Side-chain replacements in a minibinder against MinC

A protein surface that mixes hydrophobic patches with charged side chains poses a double problem: a binder must cover the nonpolar groups closely while leaving nearby charges with water or a suitable partner. Here that surface belongs to the probable septum site-determining protein MinC from Pseudomonadota, and the binder is a 70-residue protein with three helices. All structures and binding effects described here are computed, and none has been measured.

Target sequence: MSTTAEAAAQKTALDLRYAQVGLLQMKLRSTDPGAILDELTGKLAIAPRFFQQTAVCLDLNELDGEPAAEELRGVIDAVQRGGVKVVGVAEGPNSAALAKAVDLPVISGFKPQNPAPARAPVTAVAPAPAPQPPPQAQAQPALIHTQPVRSGQRLYARERDLVVIGTVGAGAEVMADGCVHVYGALRGRAMAGVRGDSSARVFTTEFRAELVAVAGVFKVFEQLPAELAGRAVQALLAGEELRFARLDA

Starting binder sequence: SSPEAQRALELLIRTLEWLEEIFGADEGDPEENHRAQVAIATRFLMTFVNNPDAGPSPRLDRVMERILSR

Each candidate makes one replacement in the binder and is compared with the best design so far, which at first is the starting design.

1. The first candidate has phenylalanine in place of Leu19, a residue of helix 1 that rests against the target's Met175. Predicted binding is weaker, so leucine stays. The ring keeps the contact with Met175 and reaches the target's Val194, while the binder's Arg43 loses its hydrogen bond to the target's Ser198. A bulky, flat ring may fit this space less well than leucine, even though it touches more of the target.

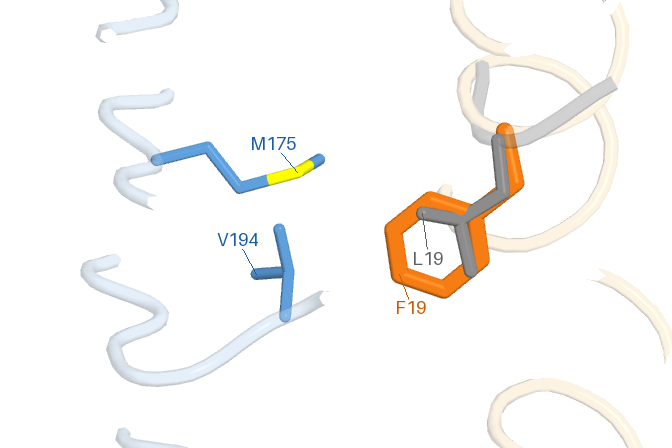
Phenylalanine (new side chain, orange) in place of Leu19 (old side chain, gray), with the target's Met175 and Val194 in blue. Each close-up shows one of several predicted models, with close polar atoms joined by dashes; only those that persist from model to model count as bonds in the text.

2. Glutamine goes in place of Glu4, which lies early in helix 1 against the target's Glu222. The replacement is predicted to stabilize the complex and is carried forward. Gln4 touches the same glutamate, and a few hydrophobic contacts shift elsewhere. The likely benefit is electrostatic, since an amide of nearly the same size preserves the contact without holding negative charges side by side.

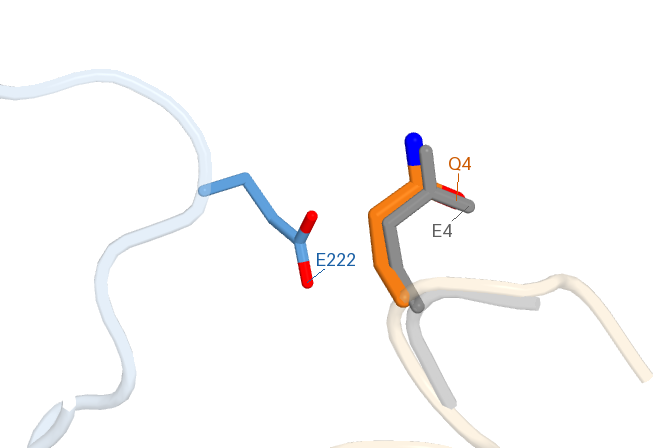
Glutamine in place of Glu4, beside the target's Glu222.

3. Alanine is tried in place of Asp26, a loop residue that forms salt bridges with the target's Arg158 and Arg195 and lies near its Glu159. The change is predicted to be neutral and is not kept. Alanine only grazes the arginines, but the repulsion from Glu159 is gone, and the binder's Asn33 now hydrogen-bonds to Arg195. These effects may offset the lost salt bridges.

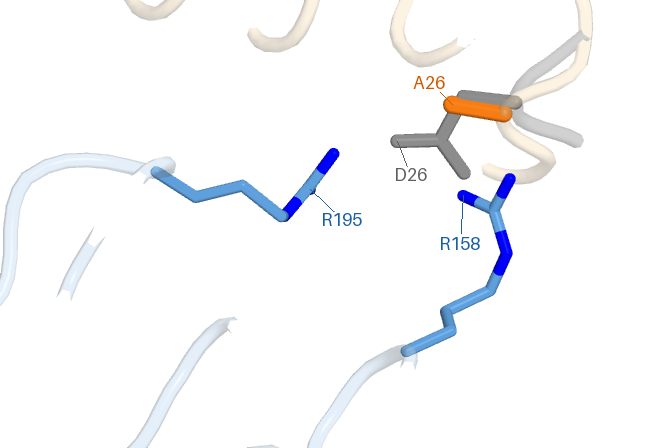
Alanine in place of Asp26, with the target's Arg158 and Arg195.

4. In helix 2, valine stands in place of Phe48, which touches the target's Ile46. This candidate scores below the best design so far and is set aside. Valine contacts both Ile46 and Phe218 of the target, so no lost partner at this position explains the result. Possibly the smaller side chain buries less surface, or its β-branching suits the helix poorly.

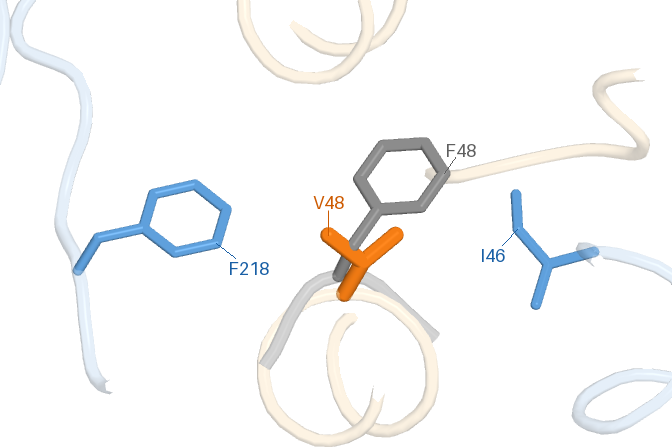
Valine in place of Phe48, with the target's Ile46 and Phe218.

5. The next candidate carries leucine in place of Arg43, a helix 2 residue that in the current model lies against the target's Gly216. Predicted binding is much weaker, and arginine is retained. Leucine still touches Gly216. Elsewhere, the binder's Val49 and Ala54 lose contact with the target's Ile46, while the binder's Leu60 gains it. These shifts do not clearly account for so large an effect.

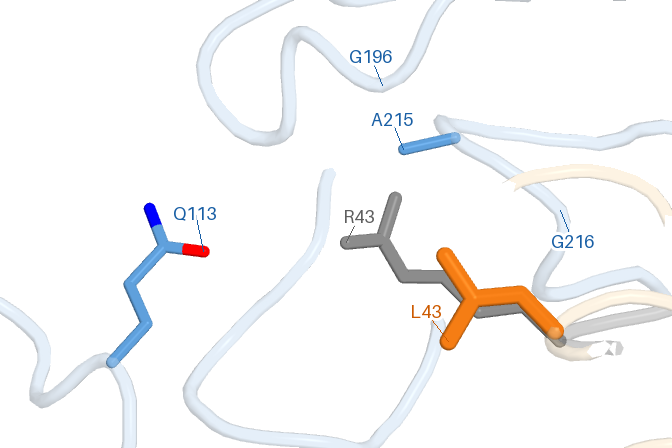
Leucine in place of Arg43, among the target's Gln113, Gly196, Ala215 and Gly216.

6. Methionine goes in place of Thr47, which from helix 2 hydrogen-bonds to the backbone of the target's Gly216 and touches its Phe218. The replacement is predicted to be strongly deleterious and is dropped. Methionine lies against the target's Val217 and Phe218, but the hydrogen bond is gone, as are salt bridges to the target's Glu173 and Arg195. Threonine's short, hydroxyl-bearing side chain probably fixes the helix against the target's backbone in a way that a long nonpolar one cannot.

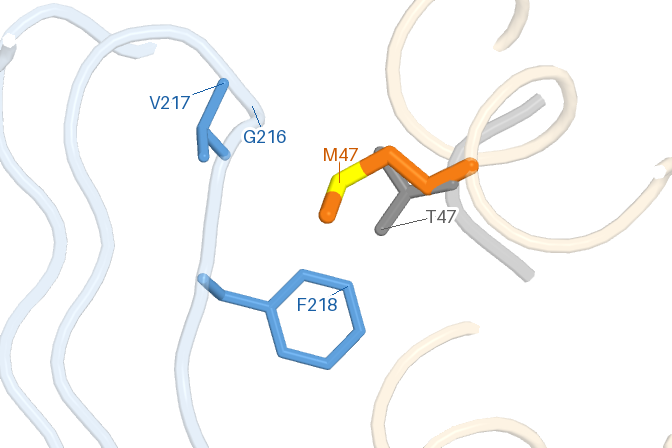
Methionine in place of Thr47, with the target's Gly216, Val217 and Phe218.

7. Glutamate is tried in place of Arg43, the helix 2 neighbor of the target's Gly216. Predicted binding is essentially unchanged, and arginine stays. Glutamate keeps the Gly216 contact, although the binder's Arg7 loses its salt bridge to the target's Glu222. Tolerance of a charge reversal suggests that positive charge is not essential at position 43, so its removal is unlikely to explain the result with leucine.

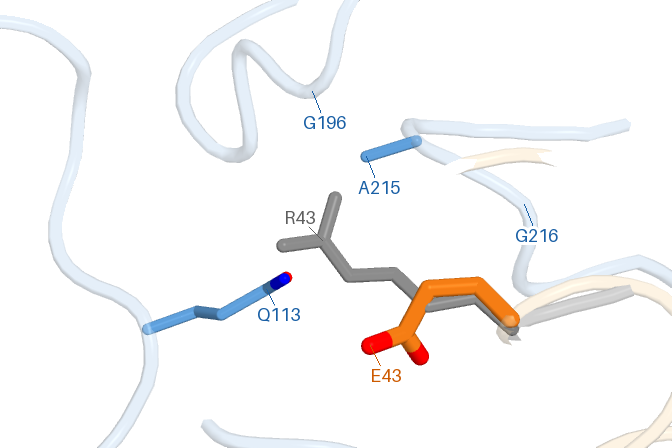
Glutamate in place of Arg43, among the target's Gln113, Gly196, Ala215 and Gly216.

8. In helix 3, histidine stands in place of Asp61. The aspartate nestles against the target's Ala47, Pro48 and Arg49, forming a salt bridge with that arginine and a hydrogen bond to its backbone. The replacement is predicted to destabilize the complex and is not adopted. Histidine touches only Arg49 and makes neither polar interaction. A compact carboxylate seems to match this spot better than a larger, mostly uncharged ring.

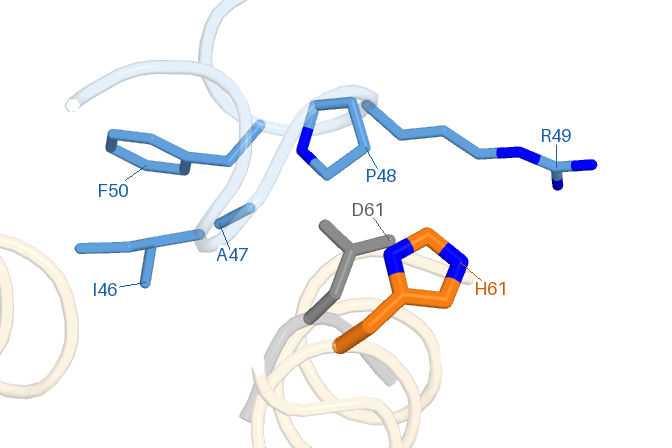
Histidine in place of Asp61, beside the target segment from Ile46 to Phe50.

9. Phenylalanine in place of Leu19, the helix 1 partner of the target's Met175, is now tested with Gln4 present. The candidate scores far below the best design so far and is discarded. The ring again touches the target's Met175 and Val194, while distant contacts around the target's Ala45 and Ile46 rearrange. A penalty in both backgrounds supports the inference that the ring is a poor fit, though the contacts do not show why it is larger here.

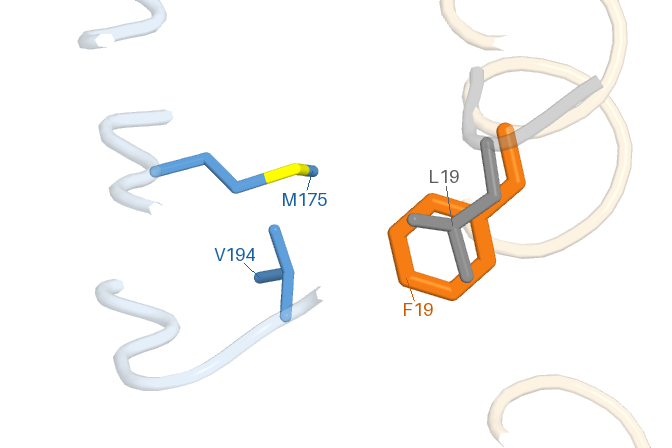
Phenylalanine in place of Leu19, with the target's Met175 and Val194.

10. Also in helix 1, phenylalanine goes in place of Leu12, which touches the target's Phe218. The change is predicted to destabilize the complex greatly, so leucine remains. The new ring still meets Phe218, but the backbone of the binder's Val49 loses its hydrogen bond to the target's Lys43. Pairing aromatic rings is often favorable, yet here the extra bulk may displace the end of helix 2.

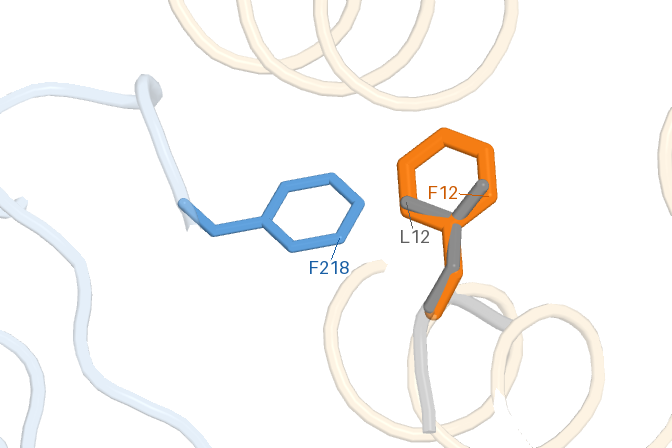
Phenylalanine in place of Leu12, beside the target's Phe218.

11. This candidate has valine in place of Ile40, a helix 2 residue in contact with the target's Val194, Ala215 and Gly216. Predicted binding is weaker, and isoleucine is kept. Valine holds on to Val194 and touches the target's Arg195, but no longer reaches Ala215 or Gly216. Isoleucine's additional carbon probably lets it span the gap between these target loops.

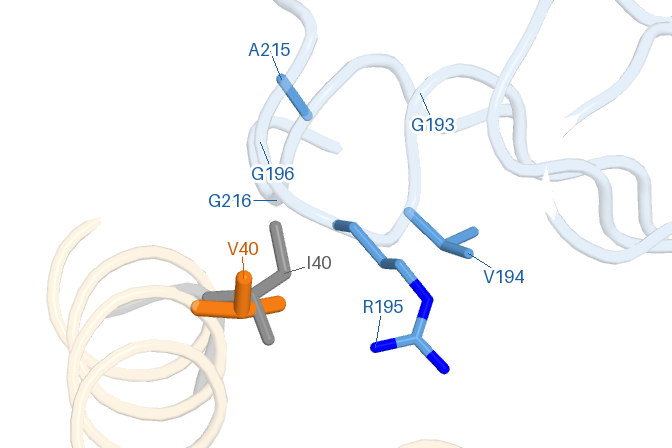
Valine in place of Ile40, with the target's Val194, Arg195, Ala215 and Gly216.

12. Glutamine is tried in place of Asn50, which hydrogen-bonds from helix 2 to the target's Lys43. The candidate scores about level with the best design so far and is not taken forward. The longer amide makes only glancing contact with the lysine. The original hydrogen bond may be worth little, as is common when water can readily satisfy both partners.

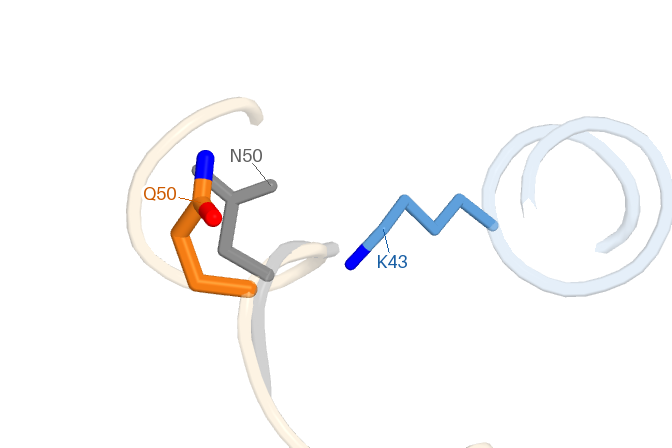
Glutamine in place of Asn50, near the target's Lys43.

13. Helix 1 receives tryptophan in place of Glu21, the salt-bridge partner of the target's Arg154. The replacement is predicted to be deleterious, and glutamate stays. Tryptophan finds no lasting contact with the target. The likely cost is the loss of a charge pair with no hydrophobic burial to repay it.

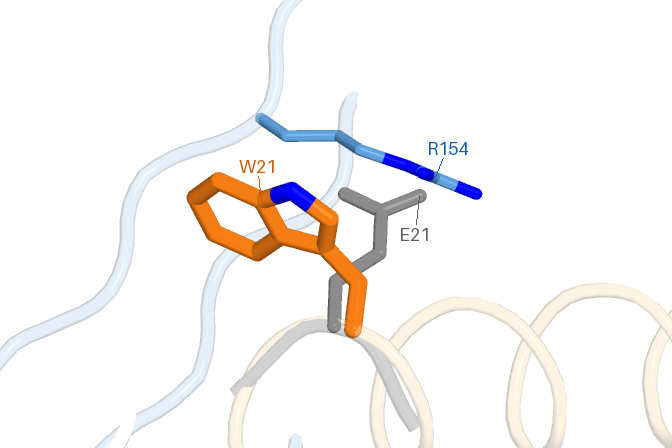
Tryptophan in place of Glu21, near the target's Arg154.

14. Glutamate goes in place of Asp61, the helix 3 residue that touches the target's Ala47 and Pro48 and engages both the side chain and backbone of its Arg49. Predicted binding is weaker, so aspartate is retained. Glutamate preserves the salt bridge and hydrogen bond but loses Pro48, and some other binder contacts with the target's Ile46 and Ala47 lapse. Together with the histidine result, this suggests that charge alone is insufficient and that aspartate's short reach matters.

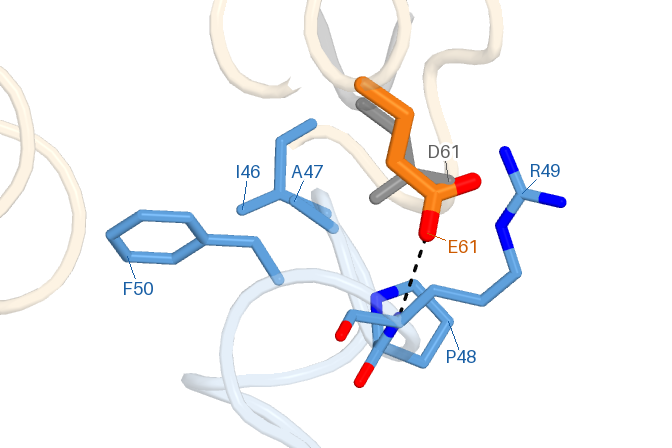
Glutamate in place of Asp61, beside the target segment from Ile46 to Phe50.

15. In the loop after helix 2, tyrosine stands in place of Pro52, which has no consistent contact with the target. The replacement is predicted to be beneficial and is carried forward. Tyrosine only brushes the target's Phe218 and Val220. Elsewhere, the binder's Arg7 pairs with the target's Glu210 while nearing its Arg189, the binder's Leu9 meets the target's Ile46, and the binder's Asn50 loses its hydrogen bond. The ring's own contacts explain little, so the gain may come from a changed loop that lets the binder settle differently.

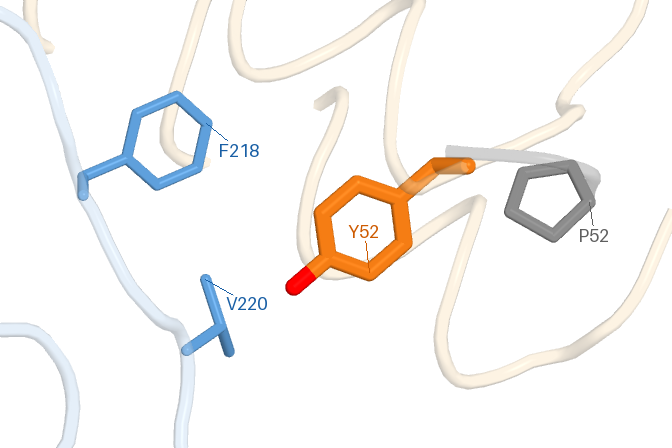
Tyrosine in place of Pro52, near the target's Phe218 and Val220, with the old binder superimposed on the new pose.

16. With Tyr52 present, leucine is tried in place of Arg43. This helix 2 arginine now touches the target's Gly216 and hydrogen-bonds to its Ser198 and to the backbone of its Ala215. The change is predicted to be neutral and is not kept. Leucine retains only the Gly216 contact, while the binder's Asp61 gains a salt bridge to the target's Arg49. The contacts do not explain the contrast with candidate 5, which may reflect the changed background or uncertainty in the predictions.

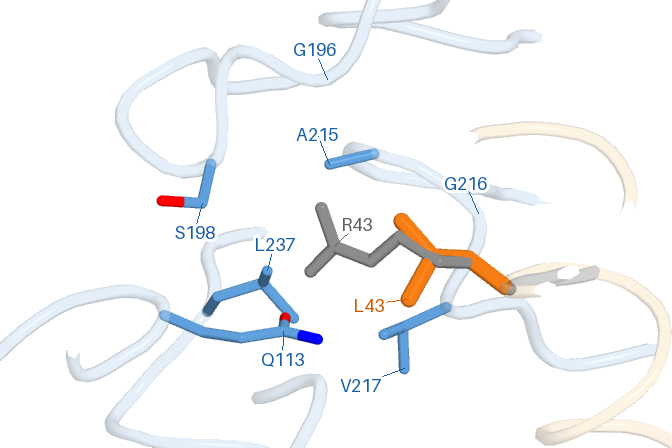
Leucine in place of Arg43, with target residues including Ser198, Ala215 and Gly216.

The best design overall has glutamine in place of Glu4 and tyrosine in place of Pro52. Its predicted binding is stronger than that of the starting design, and its interface is modelled with confidence.

Final binder sequence: SSPQAQRALELLIRTLEWLEEIFGADEGDPEENHRAQVAIATRFLMTFVNNYDAGPSPRLDRVMERILSR

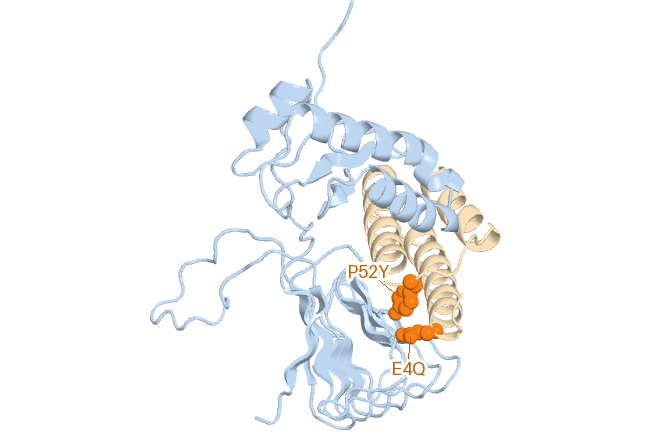
The final complex, with the target in pale blue, the binder in pale orange, and the side chains of Gln4 and Tyr52 as orange spheres.

Against this target, the predictions favor hydrophobic side chains of closely matched size: leucine at binder positions 12 and 19, isoleucine at 40 and phenylalanine at 48. The binder's Trp18 and Phe44 also make broad contacts, and its Leu45, Met46 and Met64 cover the patch around the target's Phe50 and Phe51, although no candidate tests these positions.

Among the binder's polar residues, the predictions favor threonine at 47 for the backbone of the target's Gly216, aspartate at 61 for its Arg49, glutamate at 21 for its Arg154, and a neutral amide at 4 beside its Glu222. Tyrosine is preferred to proline at binder position 52. Positions 26 and 50 tolerate the replacements tried, whereas position 43 gives mixed results. The changes predicted to be worth avoiding are aromatic rings at 12 and 19, smaller side chains at 40 and 48, and longer or bulkier substitutes for the polar residues at 21, 47 and 61.